Scientist: A tryptophan stands out in the mostly helical site on this target, a bacterial ArsR family transcriptional regulator. The binder is a 65-residue minibinder.

Target: MVEYNPYLDGLFKSLADPVRRDILQRLVHAQHTISQLAAQYEMSFAAVAKHLNVLEKAKLIIKRRKGKEQIVSIAPEALKDASQYLEQFEALWNYRFDALDQILQEDD

Starting binder: MTEEIIDALEDEDFSKALNLDPEEQKEVISILKNGGTKEEKKEAARILRGLASEGFAELRKILFN

Predicted starting complex, target first:
């Protein structure tokens, strides 16, 4: 069983905010510049950059400079890594509930 | 094991990531912690398991669909 770990901490932090969830969904479909994302959310460049820093620290996105722009895309392996960790955590979660169910079903 | 479930639910990042309703979650945790009848605990666990299952499905949708 996989224990709760720093990767999952970063993943849950990233997904705890509805703006960050929406940013990730957009990046799954296409790369974007920071300016494009700022325009989409009616947020300052700085506000969007803060969200992107959280995602980058969680290793979900990468930033690449292209001329005067920064292009943001899903990091290589990010979707695979997230899937593996979530699957392992969900399995642990289900195991805990199975154990709880068993305790609660016992006749004394 | 009950403690581990409760510890995860009390983590705000985890709860928000799974889009769990704070008031419903609080009620279910109280029953599991403070001891309703065995039947109340069974129902609380069933409800929580269902909410968590929906939360994990939502996370997969965000990441993969």
């Amino acid at each position: 069983m996989v224990e709760y770990n720093p990767y999952l901490d970063g993943l849950f932090k990233s997904l705890a905010d509805p703006v960050r969830r929406d940013i990730l969904q957009r990046l799954v479909h296409a790369q974007h510049t920071i300016s494009q994302l700022a325009a989409q959310y009616e947020m300052s460049f700085a506000a969007v950059a803060k969200h992107l820093n959280v995602l980058e620290k969680a290793k979900l996105i990468i930033k690449r400079r292209k001329g005067k722009e920064q292009i943001v895309s899903i990091a290589p392996e990010a979707l695979k890594d997230a899937s593996q960790y979530l699957e392992q955590f969900e399995a642990l979660w289900n195991y805990r509930f199975d154990a709880l169910d068993q305790i609660l079903q016992e006749d004394d | 094991m009950t403690e581990e479930i409760i510890d995860a639910l009390e983590d705000e990042d985890f709860s928000k990531a799974l889009n769990l309703d704070p008031e419903e979650q609080k009620e279910v945790i109280s029953i599991l912690k403070n001891g309703g009848t065995k039947e109340e605990k069974k129902e609380a666990a069933r409800i929580l398991r269902g909410l968590a299952s929906e939360g994990f499905a939502e996370l997969r949708k965000i990441l993969f669909n």

How do they meet?

Colleague: Every structure and binding effect here is computed, not measured. That tryptophan, the target's W93, touches binder helices 1, 2 and 4. Helix 4 runs along the site, from the target's L104 to its L79. Each mutant is compared with the template, the best design so far, initially the starting binder.

Scientist: Does the binder's A8H mutant bind more tightly than the template?

Colleague: No, predicted binding is essentially unchanged. A8, in helix 1, rests against the target's W93. Histidine keeps that contact, reaches F89 and hydrogen bonds to R96. The cost of partly burying a polar ring may offset those gains. The template stays.

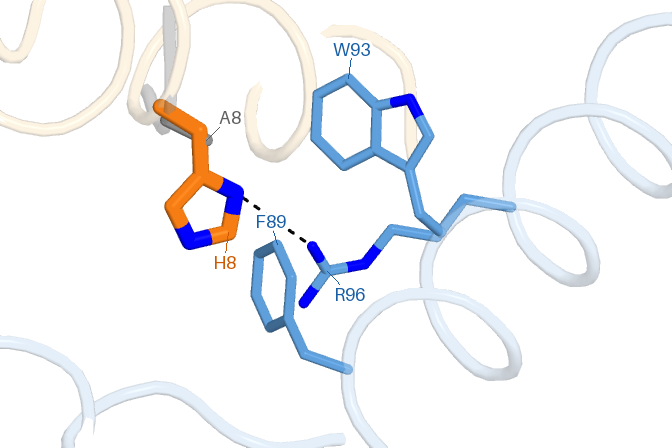
A8H near the target's F89, W93 and R96, with the old side chain gray, the new one orange and target residues blue. Throughout, dashed lines are the polar contacts of just the one model drawn; the text goes by what most predictions agree on, which may be fewer bonds.

Scientist: Would a mutant with K38H, K41H and I62Y outcompete the template?

Colleague: No, it is predicted to lose. All three lie in helix 4. K38 touches the target's L104 and forms a salt bridge with D108, whereas histidine only packs against and hydrogen bonds to D108. H41 stays on L104, and Y62 keeps the target's R21 but loses Q25. The binder's R49 also loses its salt bridge to D98. Less positive charge beside this acidic stretch may hurt, but no single substitution can be blamed.

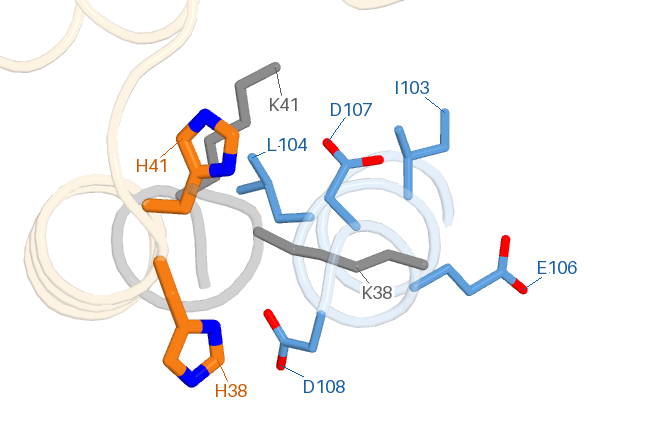
K38H and K41H beside the target's L104, D107 and D108.

Scientist: Are L32Y, K42I and L63F together a gain or a loss?

Colleague: Seemingly a loss, by prediction. Position 32, in helix 3, only grazes the target's L100 either way. In helix 4, I42 keeps the lysine's contact with the target's L104, though the binder's K41 slips off it. F63 settles against the target's L15, L79, A82 and L86, where leucine made only faint contacts. That looks favorable, but the combination hides each substitution's effect.

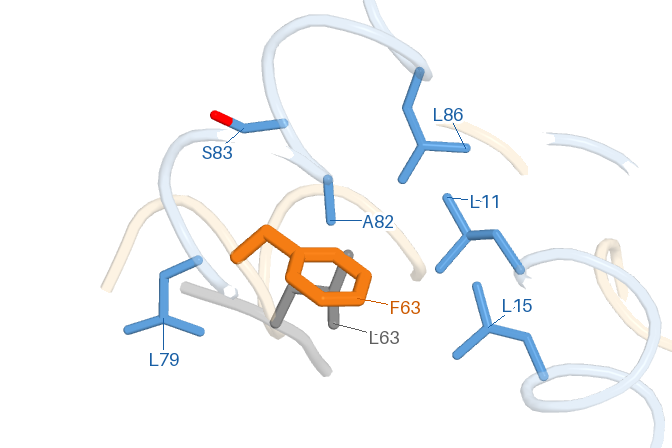
L63F among the target's L15, L79, A82 and L86.

Scientist: Is the L48Y mutant a stronger binder or a weaker one?

Colleague: A weaker one, as modelled. Both residues lie against the target's F97 from helix 4. However, the binder's M1 leaves the target's A99, and the binder's E4 loses R96, while I5 finds new partners. I infer that the larger, more polar tyrosine nudges helix 1 out of place.

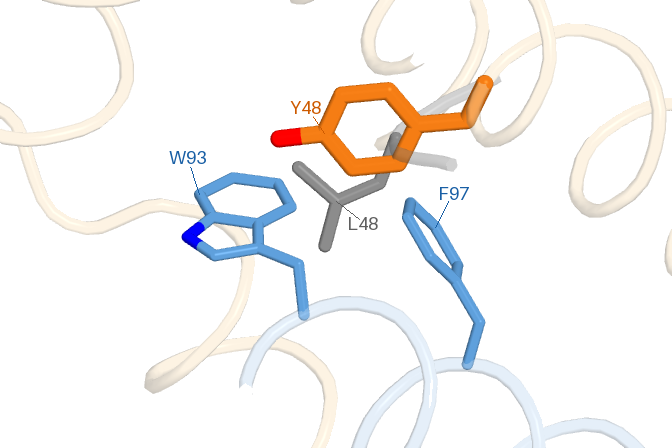
L48Y beside the target's W93 and F97.

Scientist: What would you anticipate from T2D, K41Y and R49N?

Colleague: A steep predicted decline, with no reliable bound arrangement. In the template, T2 in helix 1 skims the target's L100, and K41 touches L104. R49, in helix 4, lies on the target's F97 and forms salt bridges with D98 and D101. Asparagine is too short and neutral to replace it, but any of these substitutions could be responsible.

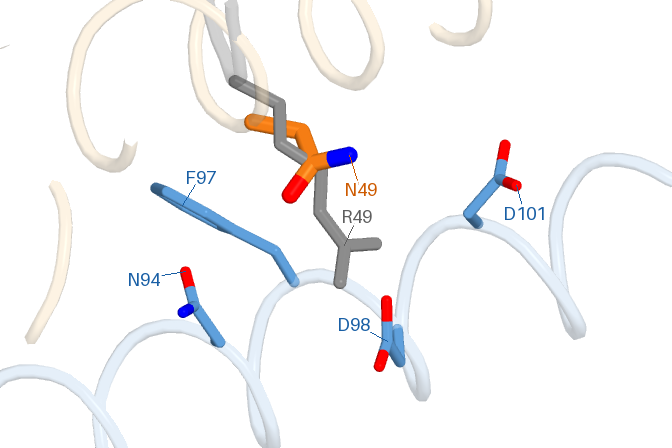
R49N near the target's F97, D98 and D101.

Scientist: Do L32V, L48I and A52S make the binder hold more tightly?

Colleague: No, predicted binding is far weaker, and the mutant cannot be placed with confidence. The template's L48 meets the target's F97, its A52 in helix 4 meets W93, and its L32 brushes L100. Serine brings a hydroxyl to a hydrophobic patch, while valine and isoleucine change the packing shape and favor helices less than leucine. These are only possible causes.

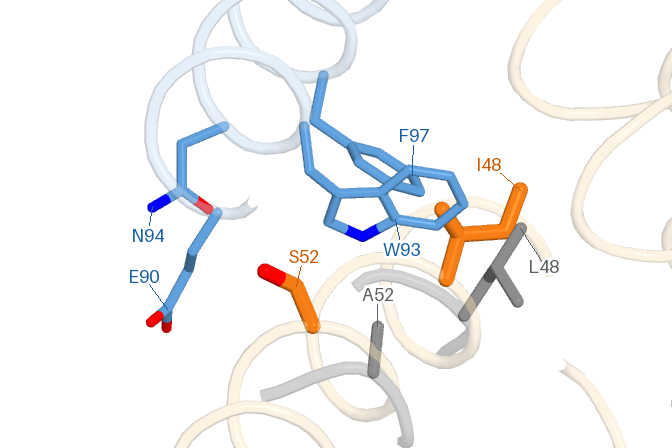
A52S and L48I, overlaid on the template's pose, near the target's W93 and F97.

Scientist: Would the I5V mutant outcompete the template?

Colleague: No, it is expected to lose. I5, in helix 1, contacts the target's W93, R96 and F97. Valine keeps the latter two and picks up L100, but no longer reaches W93. Being one carbon shorter probably leaves a gap against the tryptophan.

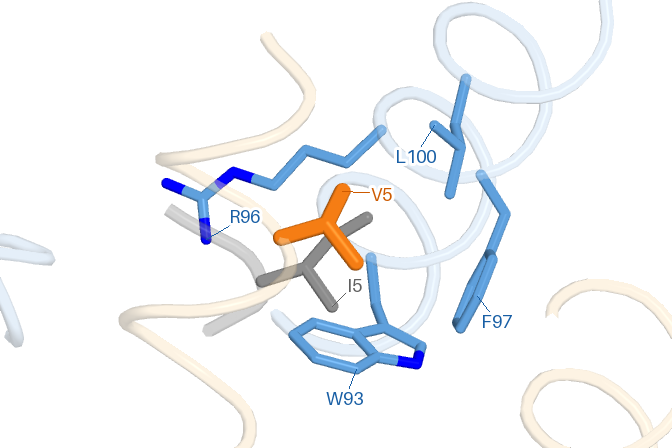
I5V beside the target's W93, R96, F97 and L100.

Scientist: Are D11E, A17L and I62V a gain or a loss?

Colleague: A large predicted loss, with no trustworthy pose. The binder's D11, in a loop, sits near the target's D9, and glutamate retains that like charge. A17, in helix 2, fits against the target's F12 and L15, where leucine might be too bulky. Valine would shorten I62, which rests on the target's R21 and Q25. Their effects cannot be separated.

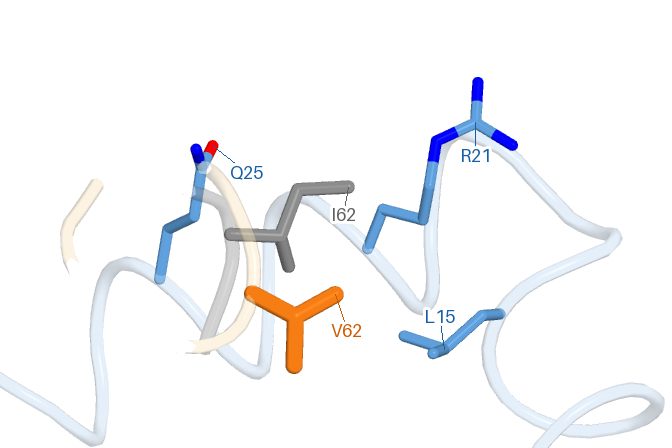
I62V, overlaid on the template's pose, near the target's L15, R21 and Q25.

Scientist: Does F14M make a stronger binder or a weaker one?

Colleague: A weaker one, the prediction says. F14, in helix 2, nestles among the target's aromatic F12, F89 and W93. Methionine touches the same residues, although the binder's M1 and E4 lose their target contacts. A flexible side chain may hold this region less steadily.

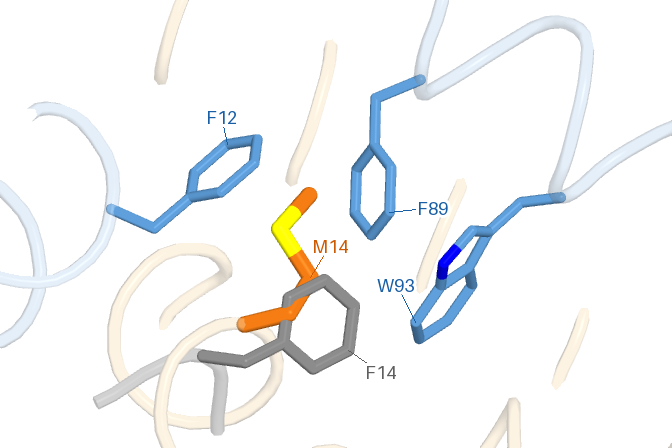
F14M among the target's F12, F89 and W93.

Scientist: And what would you expect from F14I?

Colleague: Essentially no change in predicted binding. Isoleucine keeps the target's F12 but gives up F89 and W93, while the binder's D13 gains the target's A16. The contacts don't explain why it fares better than methionine. An aromatic ring seems dispensable here, though the template keeps F14.

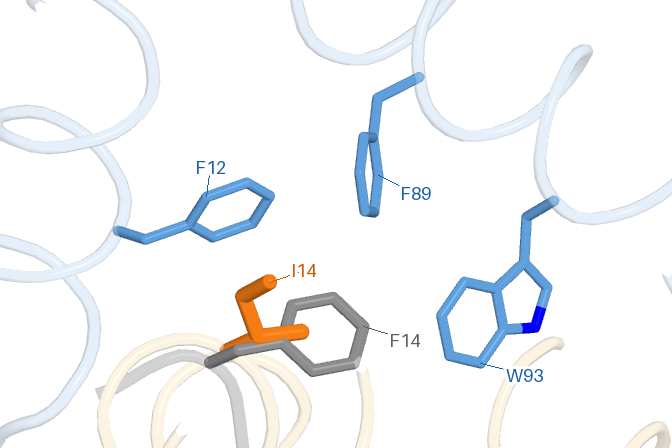
F14I near the target's F12, F89 and W93.

Scientist: Does the A52V mutant bind more tightly?

Colleague: Yes, it is predicted to. Alanine touches only the target's W93, whereas valine spans W93 and F97, probably filling space between the rings. The binder's I5 also gains the target's L100, and L63 gains L79. The improvement comes despite the binder's E4 losing its salt bridge to R96. A52V enters the template.

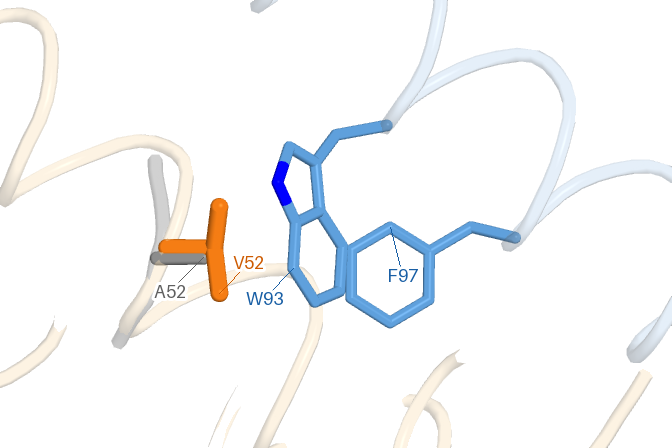
A52V beside the target's W93 and F97.

Scientist: Would adding E4I outcompete that template?

Colleague: Yes, plausibly it would, going by the prediction. In this template E4, in helix 1, only leans on the target's M1. Isoleucine lies against the target's R96 instead. Arginine has a hydrocarbon stem, which may suit a nonpolar neighbor better than a glutamate that no longer pairs with its charge. E4I is carried forward.

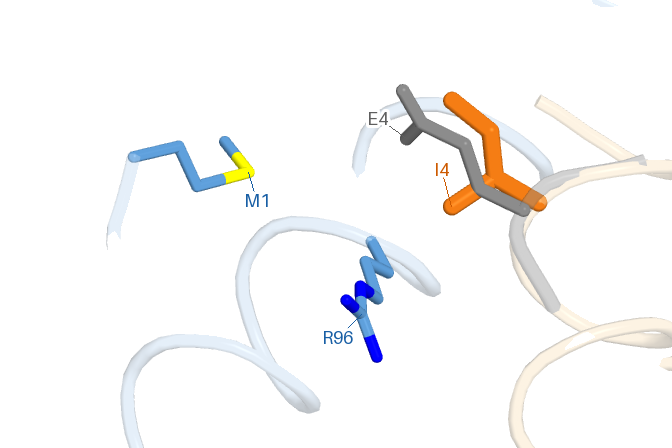
E4I near the target's M1 and R96.

Scientist: Is N19D a gain or a loss?

Colleague: Seemingly neither; the prediction is a wash. N19, in a binder loop, hardly reaches the target's R21, and aspartate forms a salt bridge with it. Such pairs often add little when water competes for both charges, which may apply here. The template keeps N19.

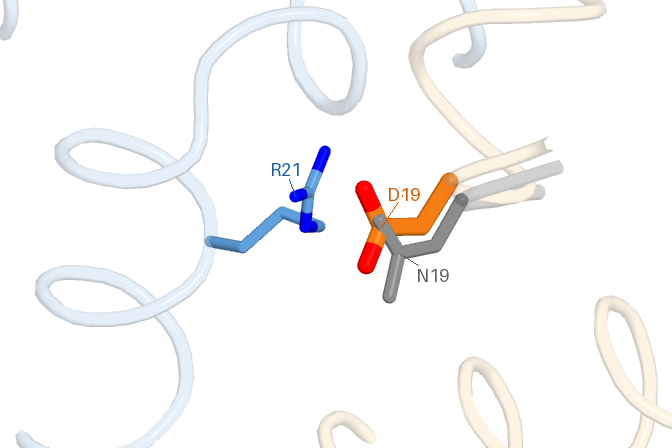
N19D beside the target's R21.

Scientist: Is the K42R mutant stronger or weaker?

Colleague: Neither; it is predicted to bind equivalently. Arginine keeps the lysine's packing on the target's L104 and adds a hydrogen bond to that residue's backbone. At this end of the interface, the bond may merely replace one with water. K42 stays.

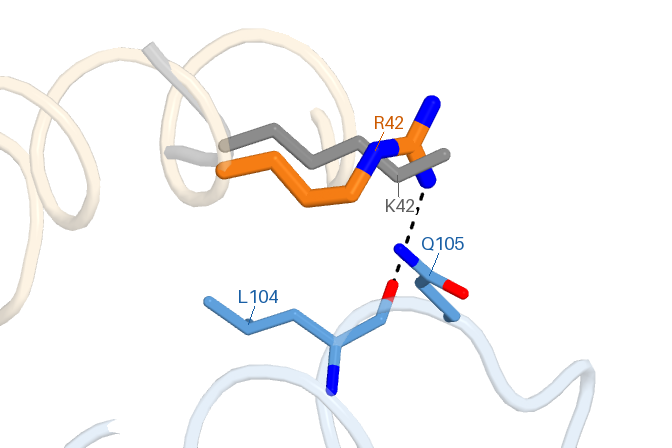
K42R near the target's L104 and Q105.

Scientist: What would you anticipate from A8H, K16V and K38N?

Colleague: A decline in predicted binding. H8 touches just the target's W93, as alanine does. V16, in helix 2, preserves the lysine's contact with the target's A16 and its backbone hydrogen bond to R21. N38 trades a hydrogen bond to the target's D107 backbone for bonds to the L104 backbone and D108. Meanwhile, the binder's E39 comes near the like-charged D108, and its D13 leaves F12. A8H was neutral in the earlier template, so the lost lysines are suspects, but neither is isolated.

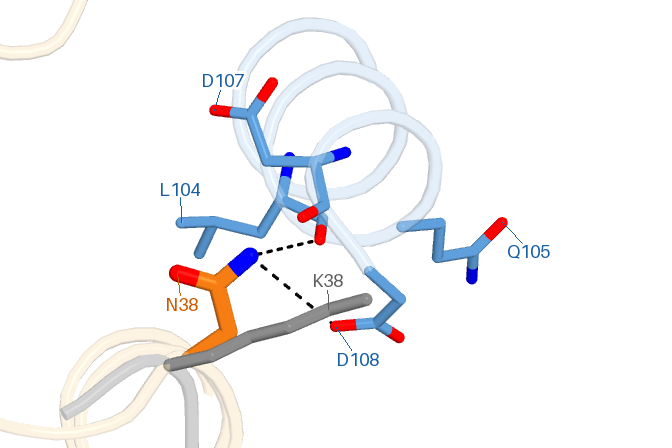
K38N near the target's L104, D107 and D108.

Scientist: Does R60N tighten binding?

Colleague: No, computed binding is about the same. R60, in helix 4, forms a salt bridge with the target's E90, which asparagine scarcely reaches. That pair apparently contributes little overall. The template is unchanged.

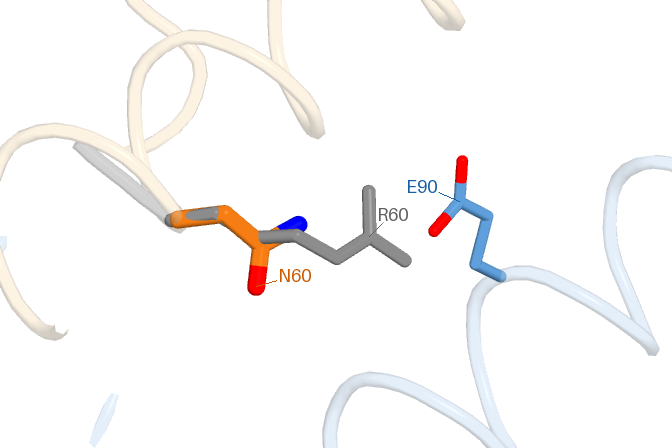
R60N near the target's E90.

Scientist: Would T2D on its own outcompete the template?

Colleague: No, it is predicted to lose badly. Threonine and aspartate both only skim the target's L100, so the contacts don't explain the drop. A negative charge may be unwelcome near that leucine and the target's acidic D98 and D101. T2D could also account for the earlier collapse with K41Y and R49N, so that result says little about either.

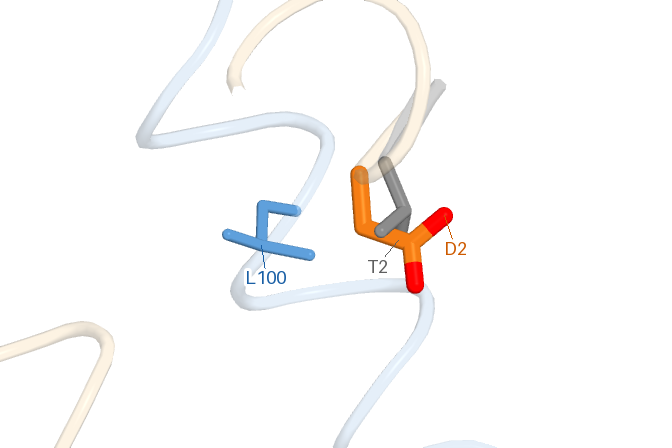
T2D near the target's L100.

Scientist: Is F56I a gain or a loss?

Colleague: Seemingly a loss in predicted affinity. F56, in helix 4, covers the target's F89, E90 and W93. Isoleucine keeps F89 and E90 but falls short of W93, and the binder's L9 loses the tryptophan too. New contacts from the binder's A17 and L18 apparently don't compensate. The broad ring probably helps enclose W93.

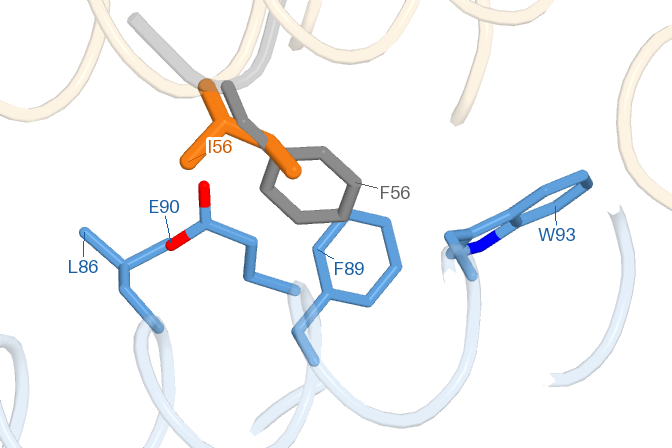
F56I among the target's L86, F89, E90 and W93.

Scientist: Do E10R, R60L and L63F make a stronger binder or a weaker one?

Colleague: A stronger one, as predicted. Position 10, in helix 1, has no stable target contact with either residue, though arginine makes the binder more positive. L60 gives up the salt bridge to the target's E90 and lies against S83, L86 and E87. F63 extends leucine's contact with the target's L79 to L15, A82 and L86. Better nonpolar packing is a plausible cause, but no substitution earns credit alone, and L63F also appeared in a losing combination. All three join the template.

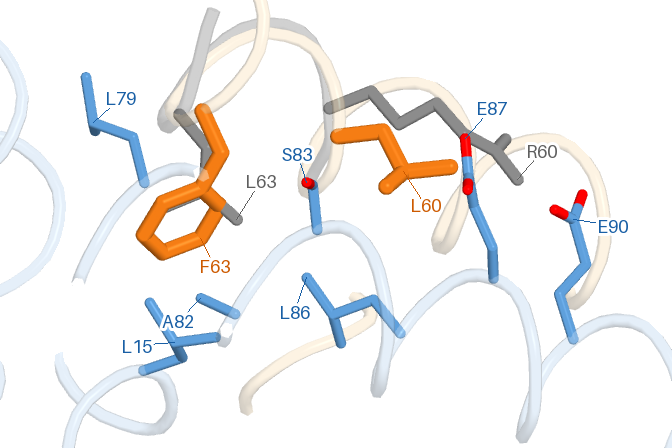
L63F and R60L near the target's L15, L79, A82, S83, L86, E87 and E90.

Scientist: Which design is best overall?

Colleague: That last mutant, carrying E4I, E10R, A52V, R60L and L63F. It is predicted to bind far better than the starting binder, with a confidently modelled interface.

Final binder: MTEIIIDALRDEDFSKALNLDPEEQKEVISILKNGGTKEEKKEAARILRGLVSEGFAELLKIFFN

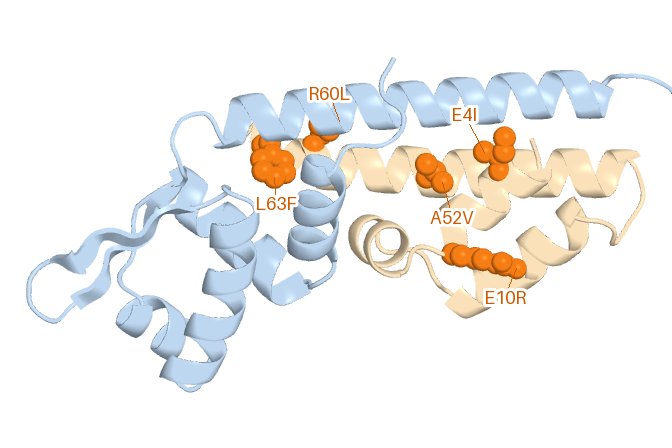
The final complex, with the target pale blue, the binder pale orange and the side chains that differ from the start as orange spheres.

Scientist: So what does this target want from a binder?

Colleague: The predictions favor close nonpolar packing around the target's W93 and F97: isoleucine at binder position 5, leucine at 48, valine at 52 and phenylalanine at 56. Binder position 14 accepts phenylalanine or isoleucine, and position 4 favors isoleucine against the target's R96. Leucine at 60 and phenylalanine at 63 cover the patch around the target's L86, though they are supported only as a set with R10. The best design also keeps its own A17 against the target's F12 and L15, and R49 against D98 and D101, though neither is changed alone.

The predictions argue against aspartate at binder position 2, methionine at 14, tyrosine at 48, and smaller side chains at 5 or 56 that lose the tryptophan. Extra hydrogen bonds or salt bridges from positions 8, 19 and 42 bring no predicted gain, so a close hydrophobic fit looks like the better priority.